# Side-chain replacements in a nanobody against a shrimp cystatin-like protein

The target, a cystatin-like protein from Penaeus vannamei: MMMTGGISDAKPFSEEVQQLLEAVKSELEEKLGKKLDRFQLVSYKTQVVAGTNYFAKMDIGGEELVHMRVYRNLQGEVSLHSHQHPKTREEDIEYF

The starting nanobody: QVQLQESGGGLEQAGDSLRLSCAASGLTFNVLRMGWFRQAPGKEREFVAYITYYDGSTYYTNSVKGRFTISRDNAKNTVYLQMNSLKPEDTAVYYCARWVTSRRGGFVKIERYWGQGTQVTVSS

Here is the predicted structure of the unmutated complex.
């Protein structure tokens, strides 16, 4: 039986992770009720499951941040699981 | 089916400028990004720049920041790479890339398509 890994330490910007998050940007915009002029990955944490959970801190402009939880399955497909908003830049990413 | 056509490559001297174009044919909805990679002789293909389709956000690899500018014309389905202050190390085949998404239930699949490449050669 494969054990689920714990949540990682915070990781800095990754172009690959930015791309995964952009794929669900429009769904996040719907849940927030607004279009995002800025959508910049600040940092993220990962959790190995059957696939990967990404817990990402996103800079959305105006001194406003969002934490997103995105699941990437073993086939590389992504889905937006949940989000926390509003967040500040100083708030650490926590499991949710 | 998406097809990508690069143009604008050539032989330049160090310090010169060059503009690459990449036109996409075939309609694809759900374009995520367009961008450029390059491959120098004997090296692996490396990322250069991308621009997001939906809001025009850009990202550049460190070695080209301040010298290269990516831009797009969505009406013409075309992405451009303006290359200023060219250096001999910019010599490479430049490949256009397009990222496309498709949604299935609660999941999004991301696929990347490539052009055939255009040669850029910079002499000292």
């Amino acid at each position: 039986m494969m054990m689920t890994g714990g949540i990682s330490d915070a990781k800095p910007f990754s172009e690959e992770v930015q791309q995964l998050l952009e794929a669900v940007k429009s769904e996040l915009e719907e849940k927030l009720g607004k279009k995002l002029d800025r959508f910049q990955l600040v940092s993220y944490k990962t959790q190995v499951v059957a696939g990967t959970n990404y817990f990402a801190k996103m800079d959305i402009g105006g001194e406003e941040l969002v934490h997103m939880r995105v699941y990437r399955n073993l086939q590389g497909e992504v889905s937006l699981h949940s989000h926390q908003h509003p967040k500040t830049r100083e708030e650490d990413i926590e499991y949710f | 089916q998406v097809q990508l056509q690069e143009s604008g490559g050539g032989l330049e001297q160090a310090g010169d400028s060059l503009r690459l174009s990449c036109a996409a044919s075939g309609l694809t909805f759900n374009v995520l990004r367009m961008g450029w990679f390059r491959q120098a002789p004997g090296k692996e293909r490396e990322f250069v720049a991308y621009i997001t389709y939906y809001d025009g956000s850009t990202y550049y690899t460190n070695s080209v920041k301040g010298r290269f500018t990516i831009s797009r014309d969505n009406a013409k389905n075309t992405v451009y790479l303006q290359m200023n202050s060219l250096k001999p190390e910019d010599t490479a085949v430049y490949y256009c890339a397009r990222w496309v998404t498709s949604r299935r239930g609660g999941f999004v699949k991301i696929e990347r398509y490539w052009g055939q490449g255009t040669q850029v050669t910079v002499s000292s």

The site centered on a target helix bearing acidic E15, E22 and E27, polar Q18 and Q19, and nonpolar L20 and A23. The binder's CDR1 and CDR2 met this helix, while CDR3 lay across it and reached the target's strand residues Y71, N73 and E77 to S79. Numbering is sequential along each chain and follows no antibody scheme.

All structures and binding effects described here were computed, not measured. Each round made replacements in the binder and compared the result with the working design, the best one up to that point.

## Round 1: R33→A + Y50→F + Y59→F

This variant outperformed the starting nanobody in silico and became the working design. In CDR1, R33 had formed salt bridges with target E15 and E22, whereas A33 only grazed target Q19. In CDR2, Y50 had scarcely reached the helix, but F50 packed against target E15, Q18 and Q19. F59 kept its contact with target F13 and exchanged E15 for Q18 and Q40.

Nearby, binder F47 and T52 gained contacts with target E15 and E22, respectively. Binder Y54 left target E22 and K25 to hydrogen-bond with K35, and binder W99 lost its hydrogen bond to target Q19. Removing a long side chain and two hydroxyls may have let the rings settle against the carbon portions of polar side chains, although no replacement was tested alone.

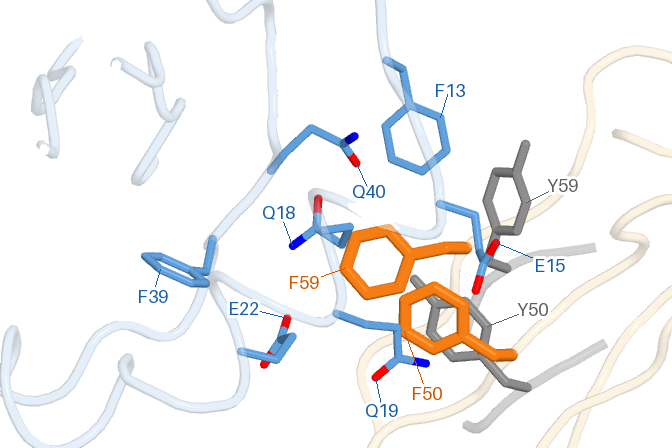
Y59→F and Y50→F, with old side chains in gray, new ones in orange, and target residues, including F13, E15, Q18 and Q19, in blue. In every panel, a dashed line is a polar contact in that particular model; the description keeps to bonds found in a majority of the models.

## Round 2: F50→Y + F59→Y + I110→L

Predicted binding was far weaker. Y59 formed hydrogen bonds with target Q18, E22 and the F39 backbone but left F13, while Y50 retained only Q19. In CDR3, L110 touched target Q19 instead of the nonpolar L20 and A23. New hydrogen bonds apparently did not repay the lost packing, perhaps because polar groups must first shed water to form them.

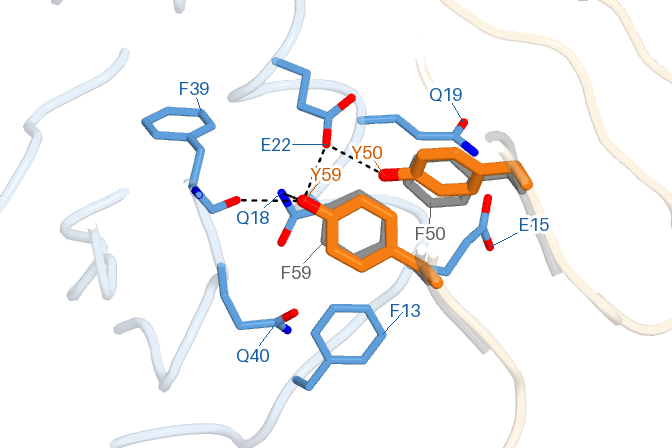
F59→Y and F50→Y beside target F13, E15, Q18, Q19 and E22.

## Round 3: F50→Y + F59→Y + W99→Y

The variant ranked far lower. It could not be placed reliably on the target, so its new contacts were unknown. The restored tyrosines were again under suspicion, but CDR3 had also lost the large ring of W99, which had rested on target Q19.

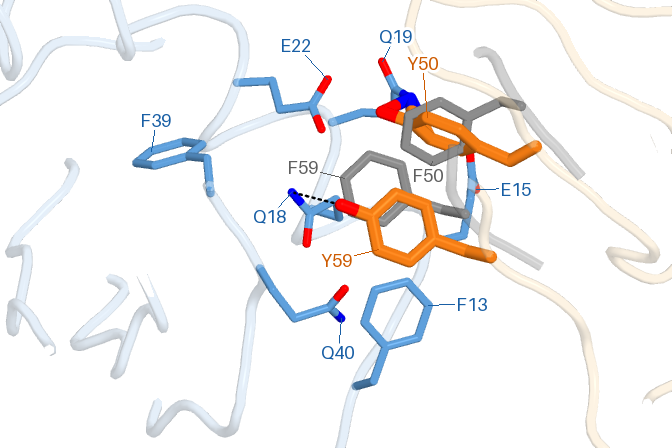
F59→Y and F50→Y with target F13, Q18, Q19 and Q40.

## Round 4: F50→L + F59→Y

This pair underperformed by a wide margin in silico, and no dependable binding geometry emerged. Leucine is hydrophobic but lacks the flat face that F50 had laid on target E15, Q18 and Q19. That difference, the hydroxyl at binder position 59, or both may have been responsible.

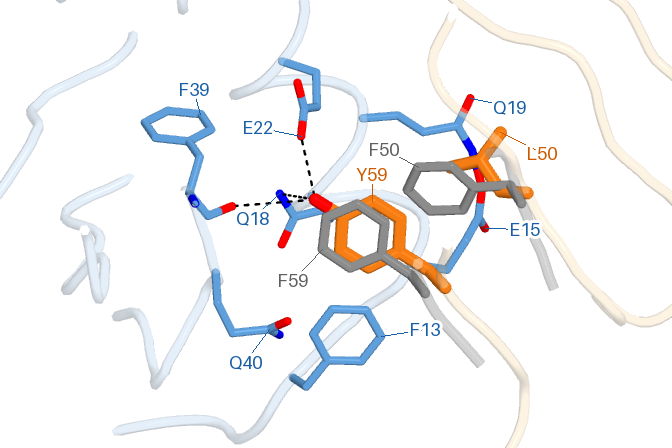
F59→Y and F50→L near target F13, E15, Q18 and Q19.

## Round 5: L32→V + F50→L

These replacements were predicted to destabilize the complex severely, leaving its arrangement uncertain. In CDR1, L32 had packed on target E22 and A23, which the shorter valine might not reach. Leucine at binder position 50 had now fared poorly even with F59 intact, though again alongside another change.

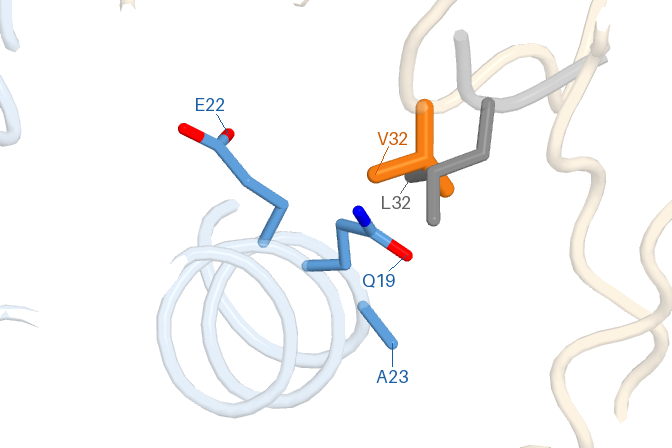
L32→V next to target Q19, E22 and A23.

## Round 6: G106→K

The single replacement ranked higher and was carried forward. G106, in CDR3, had only brushed target V78 and S79. Lysine packed against S79, and binder R103 regained the salt bridge to target E27 seen in the starting complex. The lysine formed no salt bridge itself, so the benefit plausibly came from added contact surface or from steadying the loop, since glycine is unusually flexible.

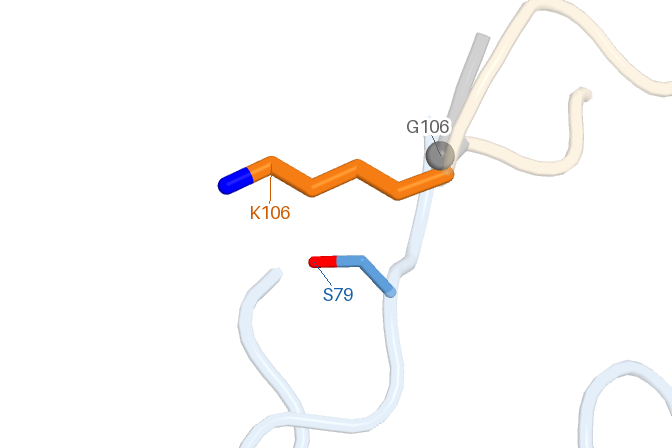
G106→K beside target S79.

## Round 7: T52→K

Predicted binding was weaker, and T52 stayed in CDR2. Lysine preserved the packing on target E22 and added a salt bridge to it, but also brought its positive charge close to target K25. Binder Y54 lost its hydrogen bond to target K35, and binder L32 shifted from target A23 to Q19. Repulsion and disturbed neighbors probably outweighed the new ion pair.

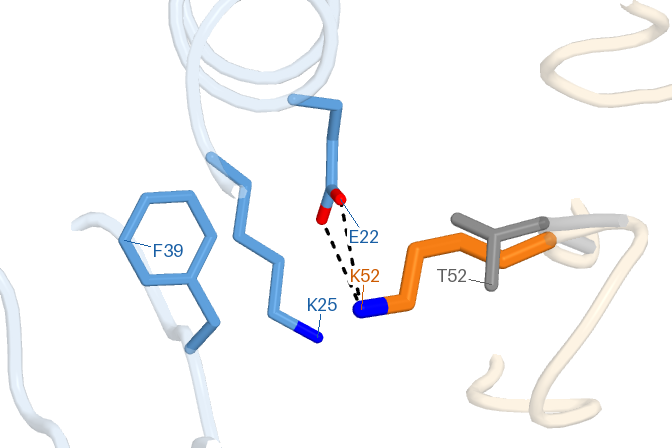
T52→K with target E22, K25 and F39.

## Round 8: K106→Q + K109→R + R112→N

This CDR3 variant ranked far below the working design and had no trustworthy position on the target. K106 had packed on target S79 and K109 on target E77, while R112 had no stable partner. The loss of two positive charges facing an acidic target may have mattered, but the contacts could not establish a cause.

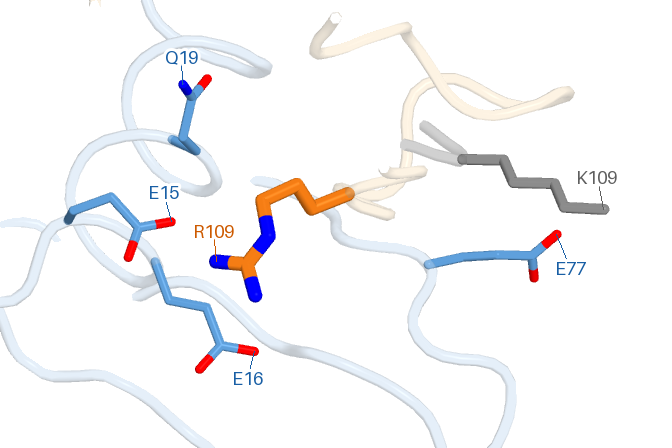
K109→R near target E15, E16, Q19 and E77, with the variant laid onto the earlier design's pose.

## Round 9: F107→K

The ranking was essentially unchanged, and F107 was retained. Its ring in CDR3 had covered target Y71, N73, E77, V78 and S79, whereas lysine touched only E77. Other CDR3 contacts also disappeared, including the salt bridge from R103 to target E27. New hydrogen bonds, from binder Y54 to target E29 and from R103 to the target A23 backbone, may have compensated. An extensive set of contacts thus did not make a residue indispensable.

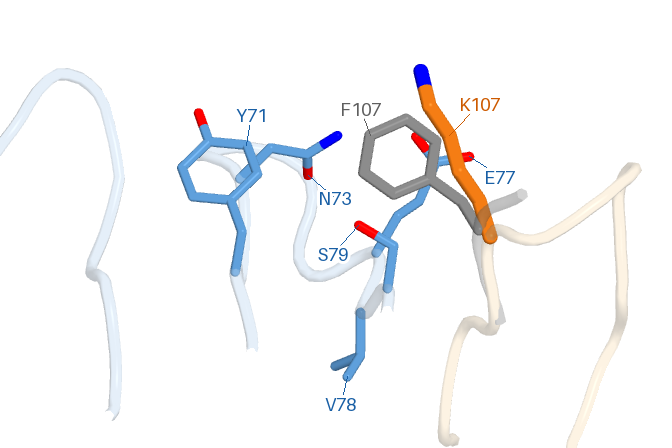
F107→K against target Y71, N73, E77, V78 and S79.

## Round 10: F59→Q + R103→F

Predicted binding was much weaker, with no credible model of the complex. Glutamine replaced the ring that had packed on target F13, Q18 and Q40, and phenylalanine removed the charge that had paired with target E27. Both inverted the polarity of their positions, and their effects could not be separated.

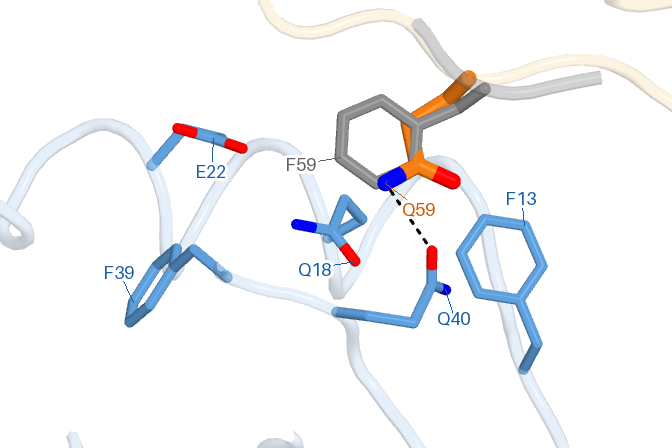
F59→Q near target F13, Q18 and Q40.

## Round 11: Y54→R + S57→G

This CDR2 pair outperformed the working design in silico and took its place. R54 gave up the tyrosine's hydrogen bond to target K35 and formed a salt bridge with E29, farther along the helix. G57 dropped a marginal contact with target D37.

The gain came despite like charges lying close together: binder R54 near target K25 and K35, and binder D55 near target E29. Arginine's long reach may suit this patch of mixed charge, though the flexibility of glycine could also have helped.

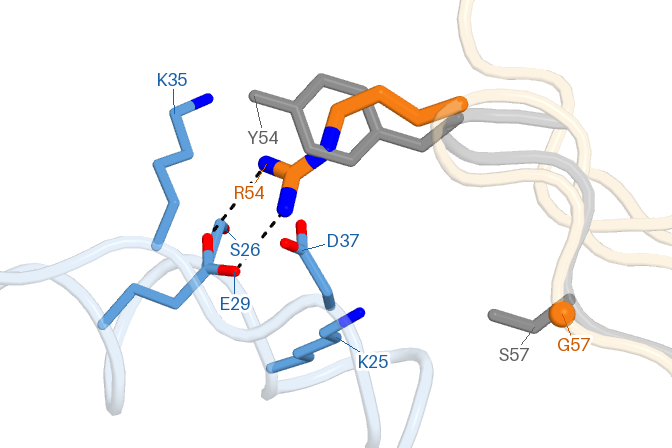
Y54→R and S57→G with target K25, E29, K35 and D37.

## Round 12: R54→F + F59→L

The combination was predicted to destabilize the complex greatly. F54 found no lasting partner, so the salt bridge to target E29 vanished. L59 touched the same target residues as F59, though not necessarily as snugly. Elsewhere, binder F50 lost target E15, T52 lost E22 and R103 lost E27. New contacts, including a salt bridge from binder R112 to target E15, apparently fell short of compensating.

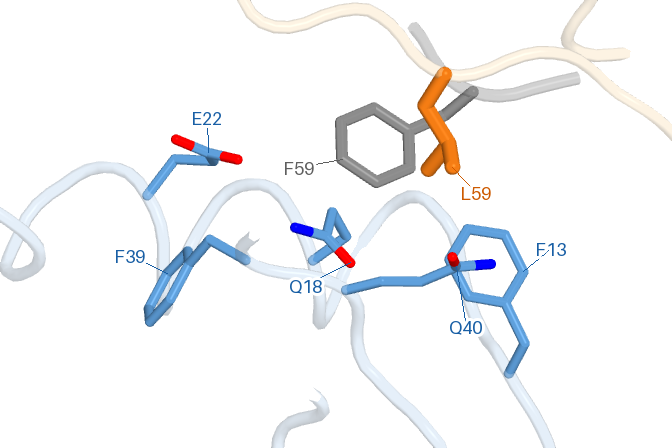
F59→L beside target F13, Q18 and Q40.

## Round 13: F59→T + R104→N

The variant ranked much lower. The small T59 still touched target F13 but no longer reached Q18 or Q40. In CDR3, neutral N104 made no persistent contact where arginine had paired with target E77. Either loss, at separate parts of the site, could have accounted for the decline.

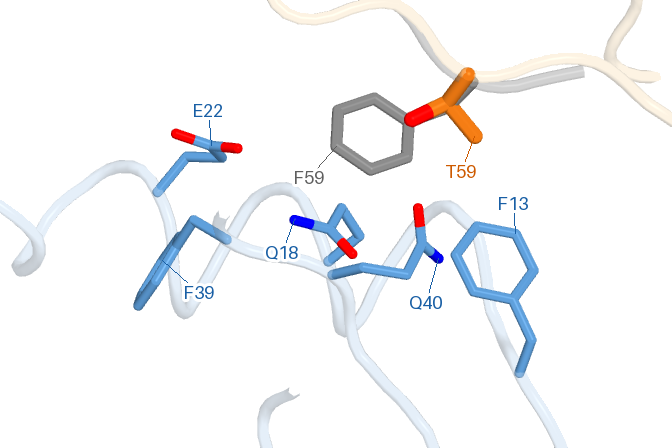
F59→T with target F13, Q18 and Q40.

## Round 14: R103→E + I110→Y + R112→G

These CDR3 replacements underperformed badly in silico, and the binder's placement was unresolved. Glutamate put a negative charge where arginine had paired with target E27, and tyrosine put a bulky ring where isoleucine had fitted against target L20 and A23. R112 had only skimmed target E15. Repulsion and crowding were plausible causes, but neither was demonstrated.

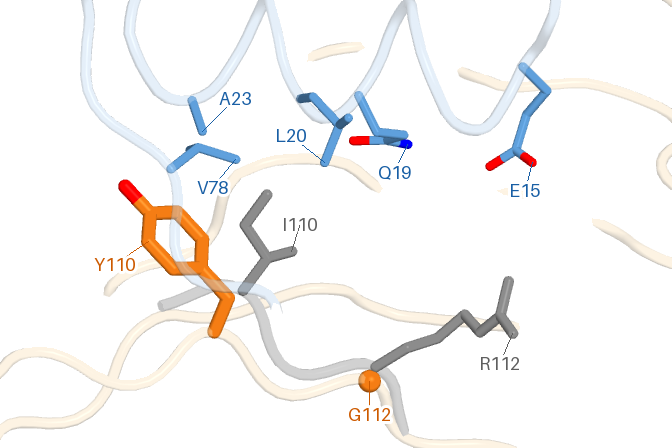
I110→Y and R112→G near target E15, L20 and A23, with the variant laid onto the earlier design's pose.

## Round 15: R103→H

Predicted binding stayed about the same, and arginine was kept. Histidine lost the salt bridge to target E27 and made no steady contact, while binder R54 gained a hydrogen bond to target S26 and binder K109 packed on target E77. Losing this salt bridge was therefore unlikely, by itself, to explain rounds 10 and 14.

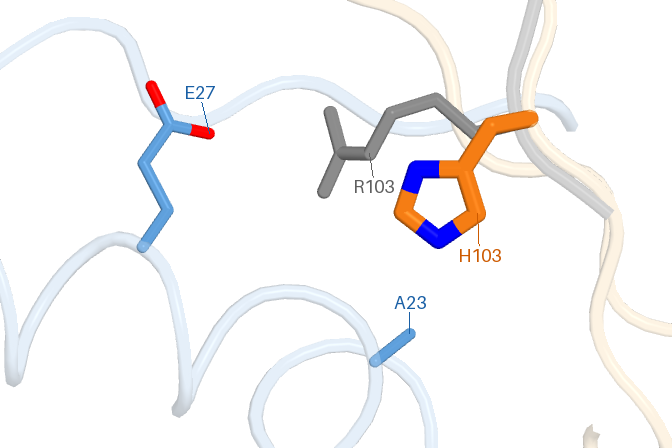
R103→H beside target A23 and E27.

## Round 16: L32→P + R54→F + V108→I

The variant fell far down the ranking. In CDR3, I108 preserved the backbone hydrogen bond to target V78 and added packing on A23 and V24. However, P32 lost target E22 and A23, F54 lost E29, and binder R103 and K106 also lost their partners. Any local benefit of isoleucine was probably masked by these losses.

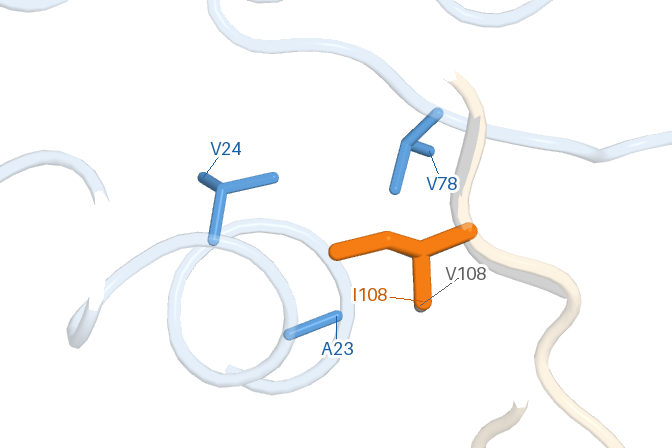
V108→I with target A23, V24 and V78.

## Round 17: F50→H + R54→Q

Predicted binding was weaker. H50 hydrogen-bonded to target Q19 and E22 and still packed on Q19, but no longer on E15 or Q18. Q54 had no regular target contact. As in round 2, a more polar ring traded packing for hydrogen bonds, although the missing salt bridge to target E29 could equally have caused the decline.

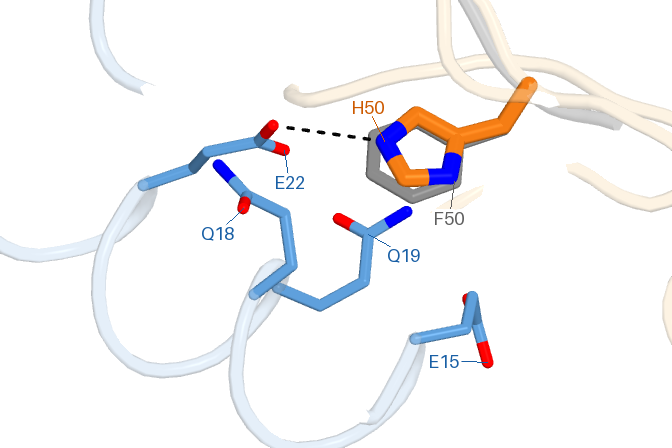
F50→H against target E15, Q18, Q19 and E22.

## Round 18: A33→Q + R54→D + D55→F

This variant ranked far lower. Q33 packed on target Q19, and F55 on target K35, L36 and D37. The salt bridge to target K25 passed from binder D55 to D54, but the new aspartate lay close to the acidic E22 and E29 of the target. Exchanging attraction to E29 for repulsion may have outweighed the added packing.

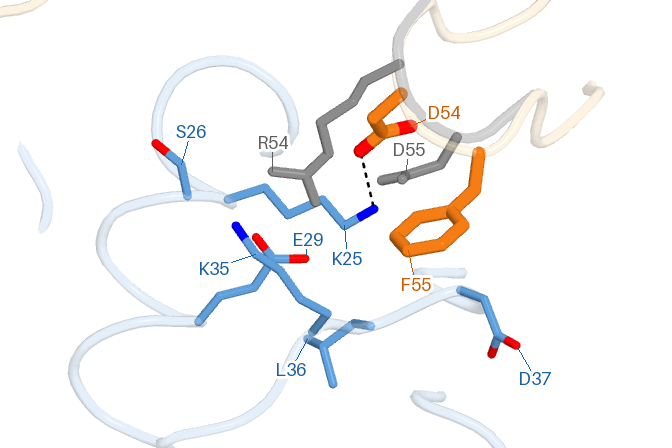
D55→F and R54→D with target K25, E29, K35, L36 and D37.

## The final design

The best design was that of round 11. It carried R33→A + Y50→F + Y54→R + S57→G + Y59→F + G106→K, ranked far higher than the starting nanobody, and had a confidently predicted interface.

Its sequence: QVQLQESGGGLEQAGDSLRLSCAASGLTFNVLAMGWFRQAPGKEREFVAFITYRDGGTFYTNSVKGRFTISRDNAKNTVYLQMNSLKPEDTAVYYCARWVTSRRGKFVKIERYWGQGTQVTVSS

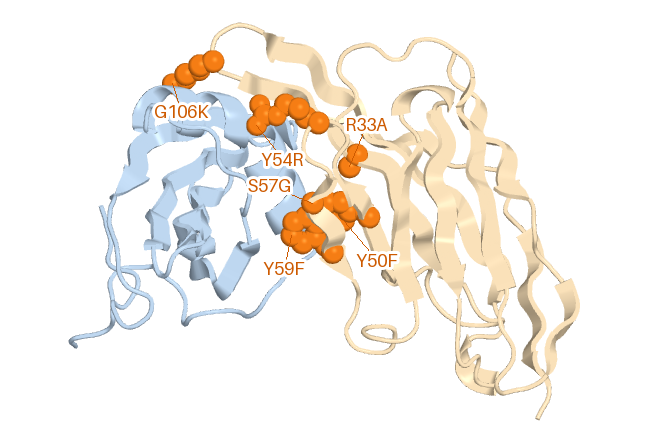
The whole final complex, with the target in pale blue, the binder in pale orange, and side chains that differ from the start as orange spheres.

## What the target asks of a binder

The predictions favored hydrophobic packing along the target helix. Binder F50 covered target E15, Q18 and Q19, and binder F59 covered F13, Q18 and Q40. Every later variant that changed either ring ranked lower, although each included another replacement. Binder F47, W99, L32 and I110 extended this surface, with the last two meeting target A23. A small side chain at binder position 33 and a neutral threonine at 52 accompanied this arrangement.

Around that surface, the predictions favored matched charges: binder R54 with target E29, D55 with K25, and R104 with E77. On the target's strands, binder V108 supplied a backbone hydrogen bond to V78, and lysine at binder position 106, packing on S79, was the only gain traced to a single replacement. Binder positions 103 and 107 were more forgiving, accepting histidine and lysine, respectively.

The predictions argued against polar or smaller side chains at binder positions 50 and 59, lysine at 52 beside target K25, and acidic side chains facing the helix glutamates. They did not favor a new hydrogen bond or salt bridge that came at the expense of existing packing.